The target is a glyoxalase/bleomycin resistance protein/dioxygenase from Actinomycetota.

Target sequence: MPRFHHANLGMPPGLDEREGAFLVGVLGYRKLVPPAELVGRAQWYEADDGSQIHLSVDPDHRPAARAHTAIEVDDGVEGRLDTAGVPYRSANAGDLVVIFCDDPAGNHWELRRPLSR

Starting antibody Fv, numbered sequentially along each chain: VH: QVQLVQSGAEVKKPGASVKVSCKASGYTFTSYEMHWVRQAPGQGLEWMGYIEPDDGDTKYNEKFKGKATMTSDTSASTAYMELSSLRSDDTAVYYCARLMPILGVFDYWGQGTTVTVSS VL: DIVMTQSPSTLSASVGDRVTITCKASQSIGNGLAWYQQKPGKAPKLLISDLLLIFSGVPSRFSGSGSGTEFTLTISSLQPDDFATYFCQQVYDDPSTFGQGTKLEIK

The two are predicted to dock like this:
Amino acid sequence: MPRFHHANLGMPPGLDEREGAFLVGVLGYRKLVPPAELVGRAQWYEADDGSQIHLSVDPDHRPAARAHTAIEVDDGVEGRLDTAGVPYRSANAGDLVVIFCDDPAGNHWELRRPLSR
Amino acid sequence: QVQLVQSGAEVKKPGASVKVSCKASGYTFTSYEMHWVRQAPGQGLEWMGYIEPDDGDTKYNEKFKGKATMTSDTSASTAYMELSSLRSDDTAVYYCARLMPILGVFDYWGQGTTVTVSS
Amino acid sequence: DIVMTQSPSTLSASVGDRVTITCKASQSIGNGLAWYQQKPGKAPKLLISDLLLIFSGVPSRFSGSGSGTEFTLTISSLQPDDFATYFCQQVYDDPSTFGQGTKLEIK
């Protein structure tokens, strides 16, 4: 029975704080301490279900043009995107809101939440 | 917010060339393909091709190979399309459009550039 | 190339009418279809993708349906702002192709 453990995304050097503000402040992840040998080269983040996002520092990072990460989020996410000044596009699919945005490193995200009032 | 602003209208004679620009703002220019779509007078929309601004890779609709050349200047966040050996049937409005990568649709469009080819 | 055929080419209707616009694909495209609205002198505006995703700022009177080869855009109660040309686009296969358009005119 497979369970999702983590996905690894790239970021260029110097974006540590901005990526952290996005993953923690907008998406709602908690920052973890990576293994000591990876300090300065990786950042790790965890969701409530124990699944993780890892960021690897890559000076040659080029976000994949047609790849993305999709996660479920709470109904406050648009407000947090607005406050952070992160551009996004949203659409409704019945009872679902789907939100498309980029993180500071240019990786593509799909955020999904129930339609609320 | 996201904005695509194209160069102004052009009137050309047959045999000339024209280069249309599309300046992007409000997003990371190199993270999105830039597509070009034409619309002849009274006609529908026709996909011409795209450029990947990060590395300059292009793909053309077979109909426009040899007619259109797509380039970009990443320092200026600007995509270009040059049309060569213009004929009267190249008269059209030309749009740049950003590809929404997850869905493959065009979420933001430039205002269009009218190219008129007449003798 | 996948040919997208819209019908009708022109549709005359009154404010308050329910209208439907049909798009037919020359082969199955699953749900890989989008709808755009274009007003004279303006660029197309994305309305609906994959039949399910209605983008923010698009009035709720717009809906899409269909699958495979036949698709419809419905406007449940036509408003003055809705008189425009509508295009479908298949995003299933390269090259991406558009229908020829349906002009919705005031009666």

All structures and binding outcomes here are computational estimates, and none has been measured.

The first mutant combines heavy-chain D107→W with light-chain L53→S. In the starting design, the initial reference, the aspartate makes a backbone hydrogen bond to target R89, and the leucine rests on target A91 and V98. The predicted grip loosens greatly. No reliable pose emerges, so lost nonpolar packing and crowding by tryptophan are only possible causes.

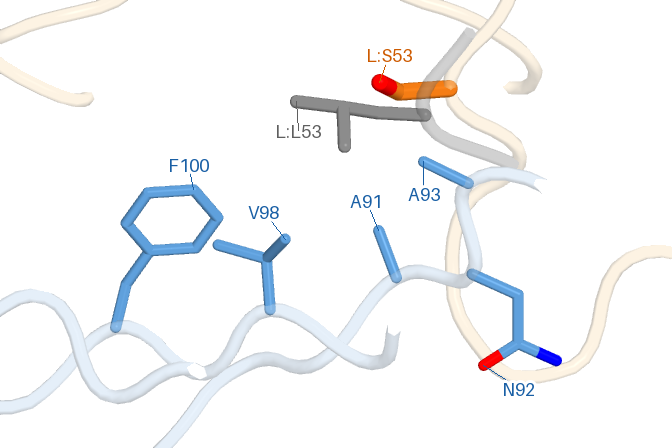
Light-chain L53→S, laid onto the reference pose near target A91 and V98, with the old side chain gray, the new one orange and target residues blue. Throughout, dashed lines are the polar contacts of just the one model drawn; a bond that most other predictions lack is treated as absent in the text.

Heavy-chain E33→N/I102→N replaces a glutamate salt-bridged to target R66 and an isoleucine lying against target H68 and F100. When the pair is introduced, predicted binding is essentially unchanged, and the reference stays. The asparagine at 102 keeps both neighbours, while heavy-chain P101 gains a backbone hydrogen bond to target R66 that may offset the lost bridge.

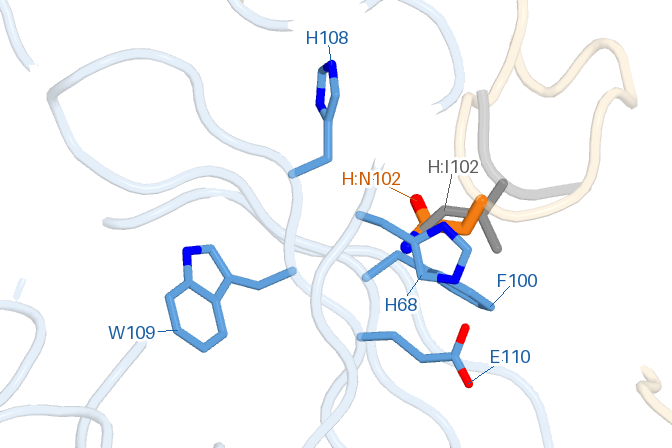
Heavy-chain I102→N beside target H68 and F100.

Heavy-chain I102→P alters the same contact with target H68 and F100, together with light-chain L52→I, where leucine grazes target N92, A93 and G94. This mutant keeps its computed affinity and is not retained. Proline preserves the packing, suggesting that the site accepts several shapes, and the new isoleucine settles on target A93.

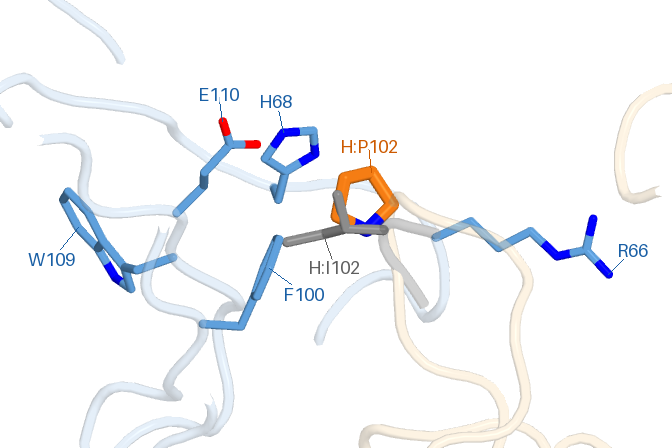
Heavy-chain I102→P near target R66, H68 and F100.

Heavy-chain D54→I/Y108→F comes with light-chain L52→R. The aspartate forms a salt bridge with target R62, whereas the tyrosine and leucine only skim the target. After these substitutions, the expected affinity is about the same, and the reference stands. Isoleucine still lies against target R62, so charge pairing there appears dispensable.

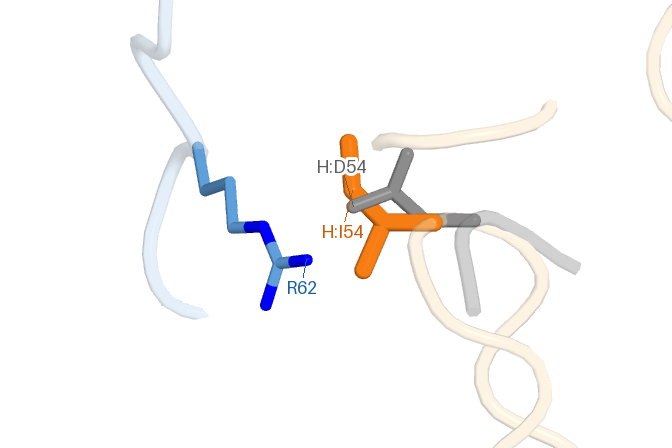
Heavy-chain D54→I beside target R62.

Heavy-chain L99→I moves the branch point of a side chain that leans on target R66. Once it is introduced, the modelled interaction persists much as before, and the substitution is set aside. Isoleucine hardly reaches the arginine, implying that this packing contributes little.

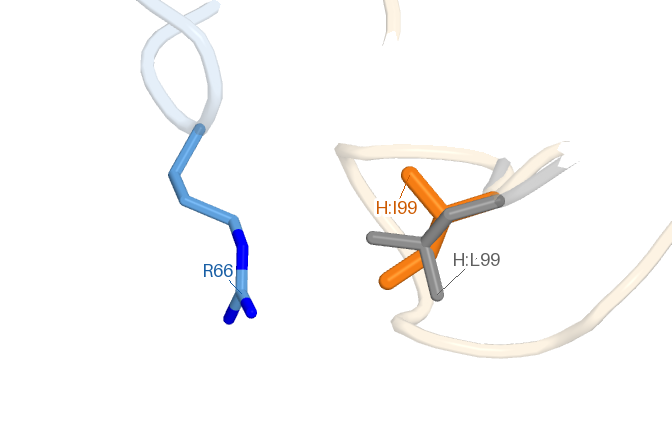
Heavy-chain L99→I beside target R66.

Heavy-chain I102→L/Y108→V is joined by light-chain F55→H. The isoleucine contacts target H68 and F100, the tyrosine brushes target Y88 and R89, and the phenylalanine covers target R89 and A91. The predicted grip loosens. Without a dependable pose, contacts cannot explain the loss or assign it to one substitution.

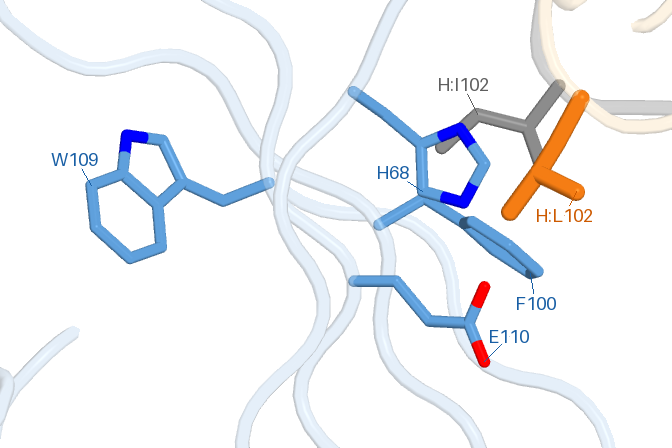
Heavy-chain I102→L with target H68, F100 and W109.

Light-chain F55→W enlarges the ring over target R89 and A91. When it enters the reference, computed binding hardly changes, and phenylalanine is kept. Tryptophan additionally reaches target S90 and F100, but heavy-chain M100 loses its packing against target R89, so gains and losses may cancel.

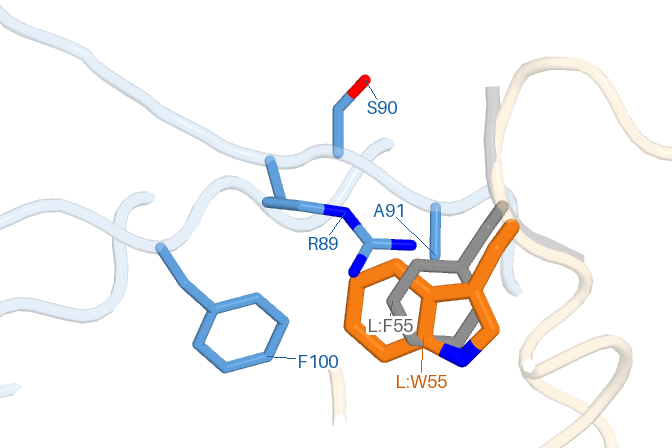
Light-chain F55→W among target R89, S90, A91 and F100.

Heavy-chain I102→Q puts an amide side chain where isoleucine meets target H68 and F100. The mutant gains greatly in predicted affinity and becomes the reference. Glutamine preserves both contacts and adds a hydrogen bond to the backbone of target W109, while heavy-chain E33 now also packs against target R66. Glutamine's methylenes probably supply the packing while carrying the amide to a partner that the shorter asparagine does not reach.

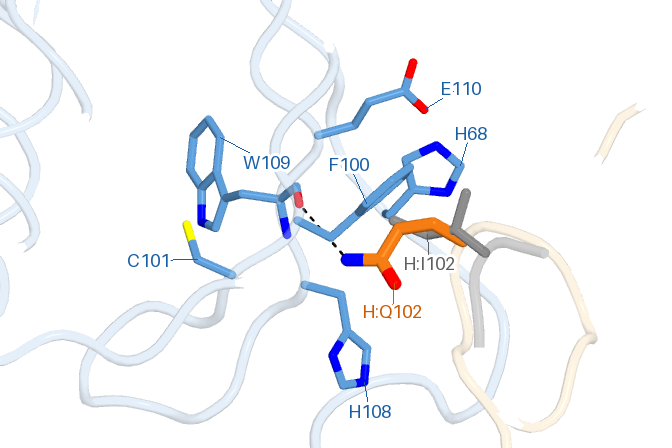
Heavy-chain I102→Q among target H68, F100, C101 and W109.

In heavy-chain S31→F/P101→A/Y108→W, the outgoing serine makes a backbone hydrogen bond to target H108, the proline rests on that histidine, and the tyrosine grazes target R89. After the three substitutions, the predicted affinity is higher, and all are carried forward. Phenylalanine keeps the hydrogen bond and spreads over target P63, D102, A105 and G106, while alanine and tryptophan repeat their predecessors' contacts. Heavy-chain Q102 also gains packing against target H108. The surface covered by phenylalanine is a plausible cause, although this mutant does not isolate it.

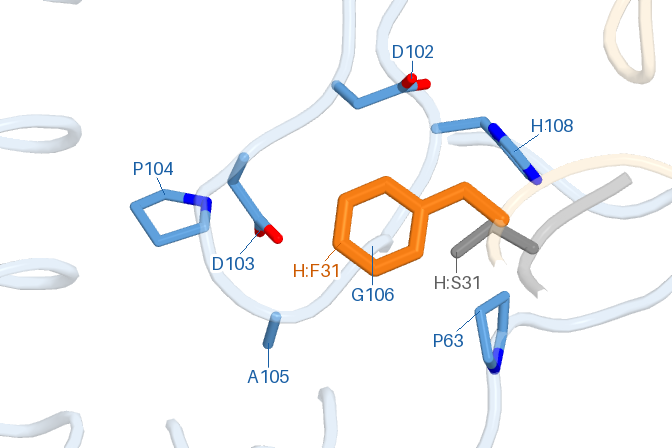
Heavy-chain S31→F near target P63, D102, A105 and G106.

Heavy-chain F31→L/A101→D changes that ring and the alanine against target H108, while light-chain L52→T changes a marginal contact with target N92 and A93. Once these are introduced, the modelled interaction weakens sharply. The leucine at 31 holds only target G106. Aspartate hydrogen-bonds to target H108, but target R66 loses its salt bridge to heavy-chain E33 and its packing with heavy-chain L99. Reduced coverage and the cost of stripping water from a carboxylate may both contribute.

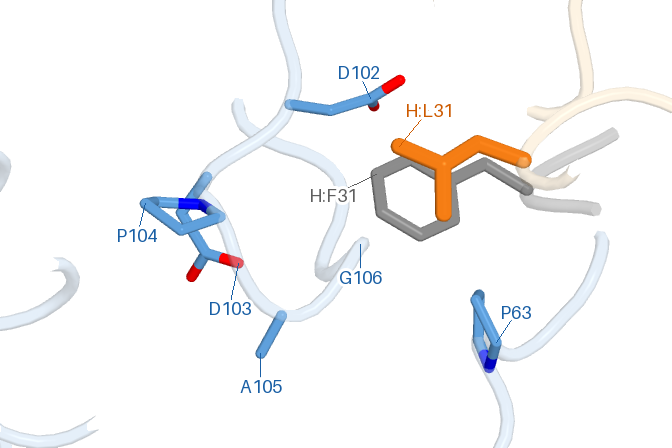
Heavy-chain F31→L near target P63, D102, A105 and G106.

Light-chain L52→I now appears alone, replacing the leucine that skims target N92 and A93. The computed grip neither tightens nor loosens, and the reference stays. Isoleucine again sits on target A93, a contact apparently too peripheral to matter.

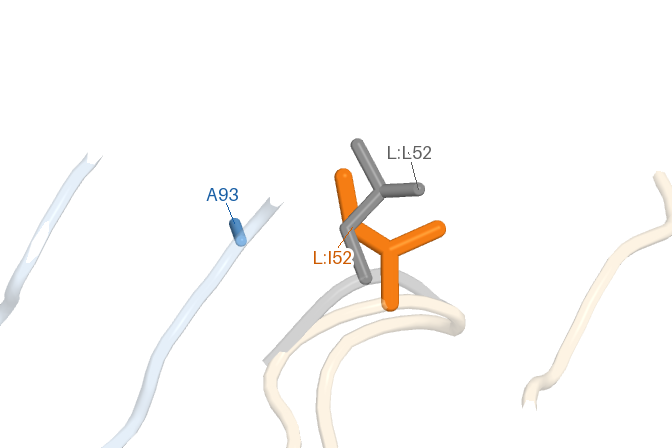
Light-chain L52→I beside target A93.

Heavy-chain T30→L/L99→E/L103→F replaces a threonine just touching target P63 and leucines lying on target R66 and F100, respectively. When the set is introduced, predicted binding is greatly weakened. The new glutamate takes over the salt bridge to target R66 from heavy-chain E33, and phenylalanine stays on target F100. Target H108 loses its hydrogen bond with heavy-chain F31 and its packing with heavy-chain Q102. Competing carboxylates or extra bulk at 103 may be displacing the loops.

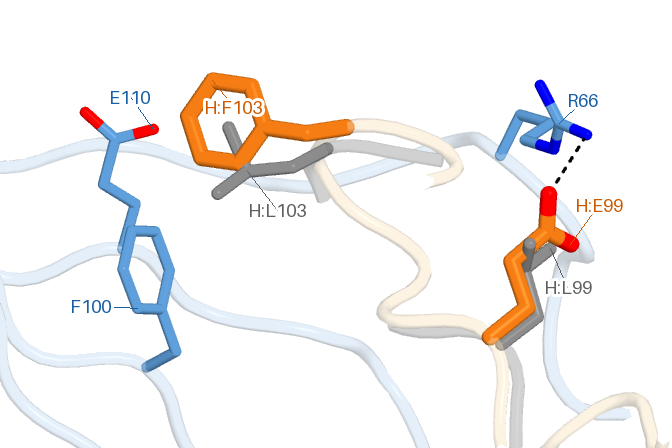
Heavy-chain L99→E/L103→F with target R66, F100 and E110.

Heavy-chain Y32→T/A101→P removes a tyrosine that hydrogen-bonds to target D102 and packs against target D102 and H108, and restores proline where alanine meets that histidine. The mutant gains predicted affinity and becomes the reference. Threonine makes no lasting contact, proline rests on target H108, and heavy-chain M100 picks up target R89. Heavy-chain F31 loses target P63 and its backbone hydrogen bond. These contacts do not readily explain the gain; proline may stiffen its loop, but neither substitution is tested alone.

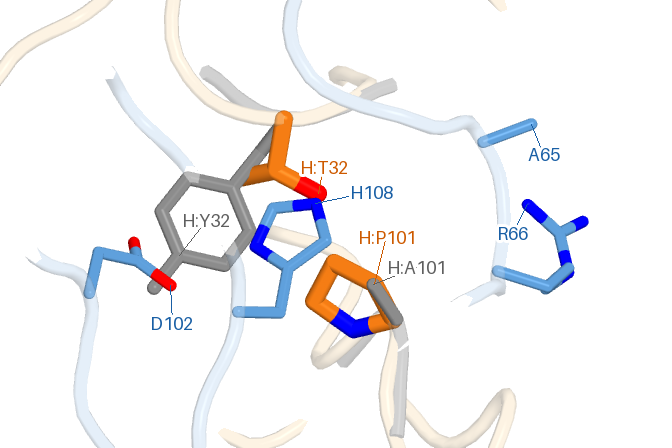
Heavy-chain Y32→T/A101→P with target A65, R66, D102 and H108.

Heavy-chain L103→W enlarges the side chain lying on target F100. After this substitution, the expected affinity is lower. Tryptophan finds no additional partner, and heavy-chain M100 loses its packing against target R89. Together with the earlier mutant carrying phenylalanine here, this suggests limited room for an aromatic ring.

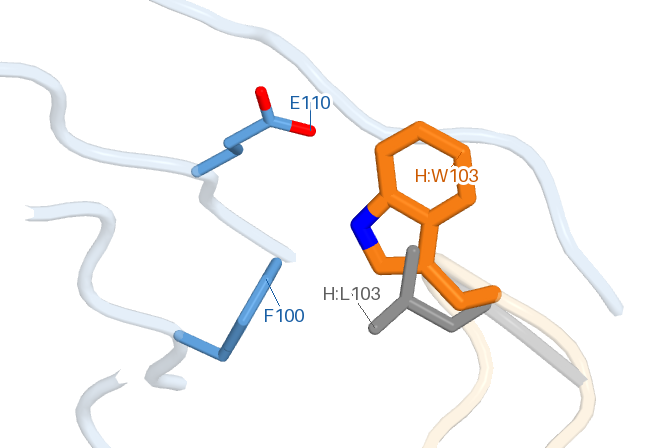
Heavy-chain L103→W beside target F100 and E110.

Heavy-chain P101→R exchanges the proline on target H108 for a long, positively charged side chain. Once it is introduced, the modelled interaction weakens. Arginine keeps that contact, hydrogen-bonds to the backbone of target A64 and A65, and makes a backbone hydrogen bond to target R66, yet heavy-chain E33 loses its salt bridge. Repulsion near target R66 and a more flexible loop may outweigh the added bonds.

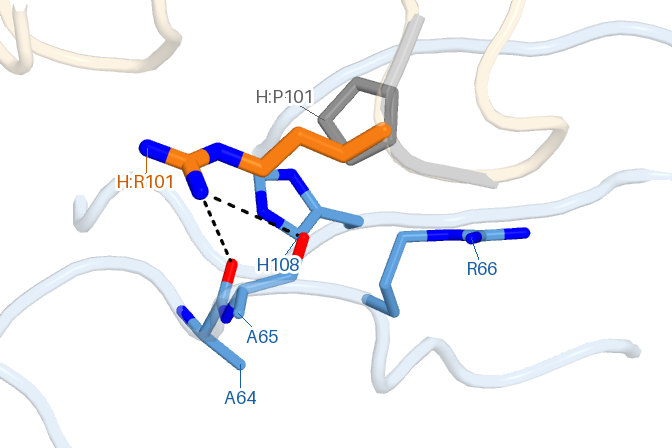
Heavy-chain P101→R among target A64, A65, R66 and H108.

Light-chain F55→M swaps the ring over target R89 and A91 for a flexible thioether. The predicted grip is about as tight as before, and the reference stands. Methionine holds only target R89, while light-chain S56 gains packing against target S90, so an aromatic ring seems unnecessary here.

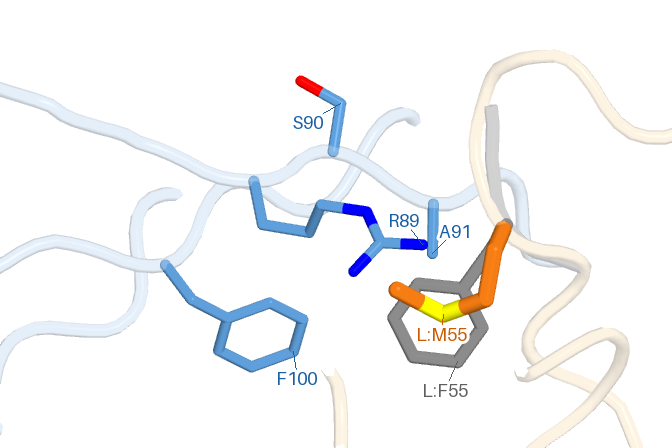
Light-chain F55→M near target R89, S90 and A91.

Heavy-chain F31→L, now on its own, replaces the ring spanning target D102, A105 and G106. When it is introduced, computed binding is weakened. Leucine keeps target D102 and G106 but loses A105, supporting the inference that this patch suits a broad, flat side chain.

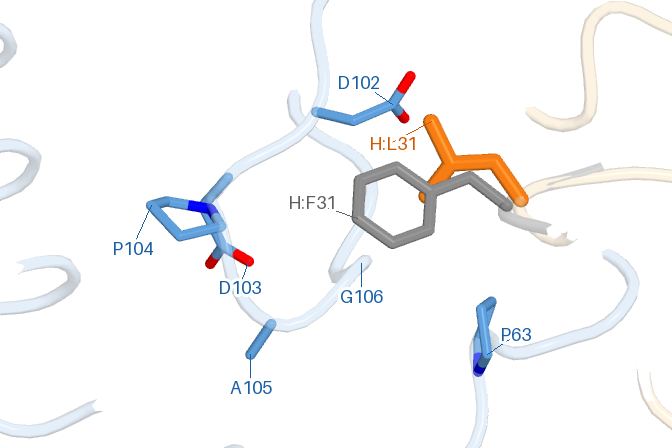
Heavy-chain F31→L beside target D102, A105 and G106.

The best design overall carries heavy-chain S31→F/Y32→T/I102→Q/Y108→W with an unchanged light chain, and is predicted to bind far better than the start.

Final sequence: VH: QVQLVQSGAEVKKPGASVKVSCKASGYTFTFTEMHWVRQAPGQGLEWMGYIEPDDGDTKYNEKFKGKATMTSDTSASTAYMELSSLRSDDTAVYYCARLMPQLGVFDWWGQGTTVTVSS VL: DIVMTQSPSTLSASVGDRVTITCKASQSIGNGLAWYQQKPGKAPKLLISDLLLIFSGVPSRFSGSGSGTEFTLTISSLQPDDFATYFCQQVYDDPSTFGQGTKLEIK

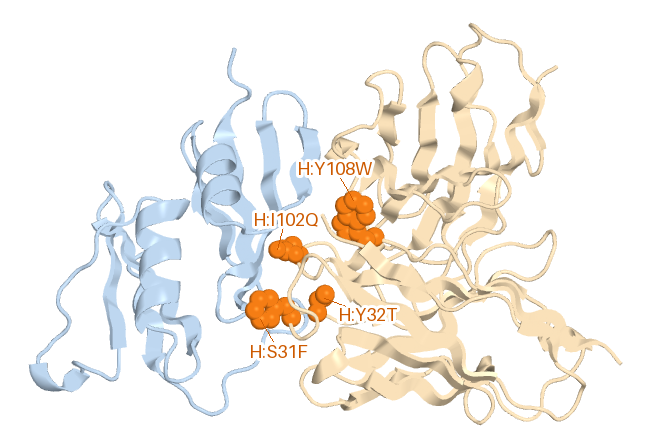
The final complex, with the target pale blue, the binder pale orange and side chains that differ from the start as orange spheres.

The predictions favor a binder that covers the target strands bearing R89, F100 and H108 and hydrogen-bonds to the target backbone. The clearest preference is glutamine at heavy-chain 102, which in the confidently modelled final complex packs against target H68, F100 and H108 and bonds to the backbone of target C101 and W109. Around it, the favored heavy-chain residues are phenylalanine at 31, compact proline at 101 and moderately sized leucine at 103. Heavy-chain M100, D107 and W108 gather around target R89, though their separate contributions are untested.

Light-chain I54 and S56 pair backbone to backbone with target N92 and S90, alongside nonpolar packing from light-chain L53 and F55. Light-chain 55 also accepts tryptophan or methionine, and added contact at light-chain 52 brings no predicted benefit.

The predictions disfavor aromatic bulk at heavy-chain 103, trimming heavy-chain F31 to leucine, and arginine at heavy-chain 101. Acids at heavy-chain 99 or 101 are suspect, as are heavy-chain D107→W and light-chain L53→S, though all appear only in combinations. Several mutants with weaker predicted binding lose the salt bridge between heavy-chain E33 and target R66, and the one that loses it without penalty gains another hydrogen bond there, so that arginine is probably best left with a polar partner and without new charges nearby.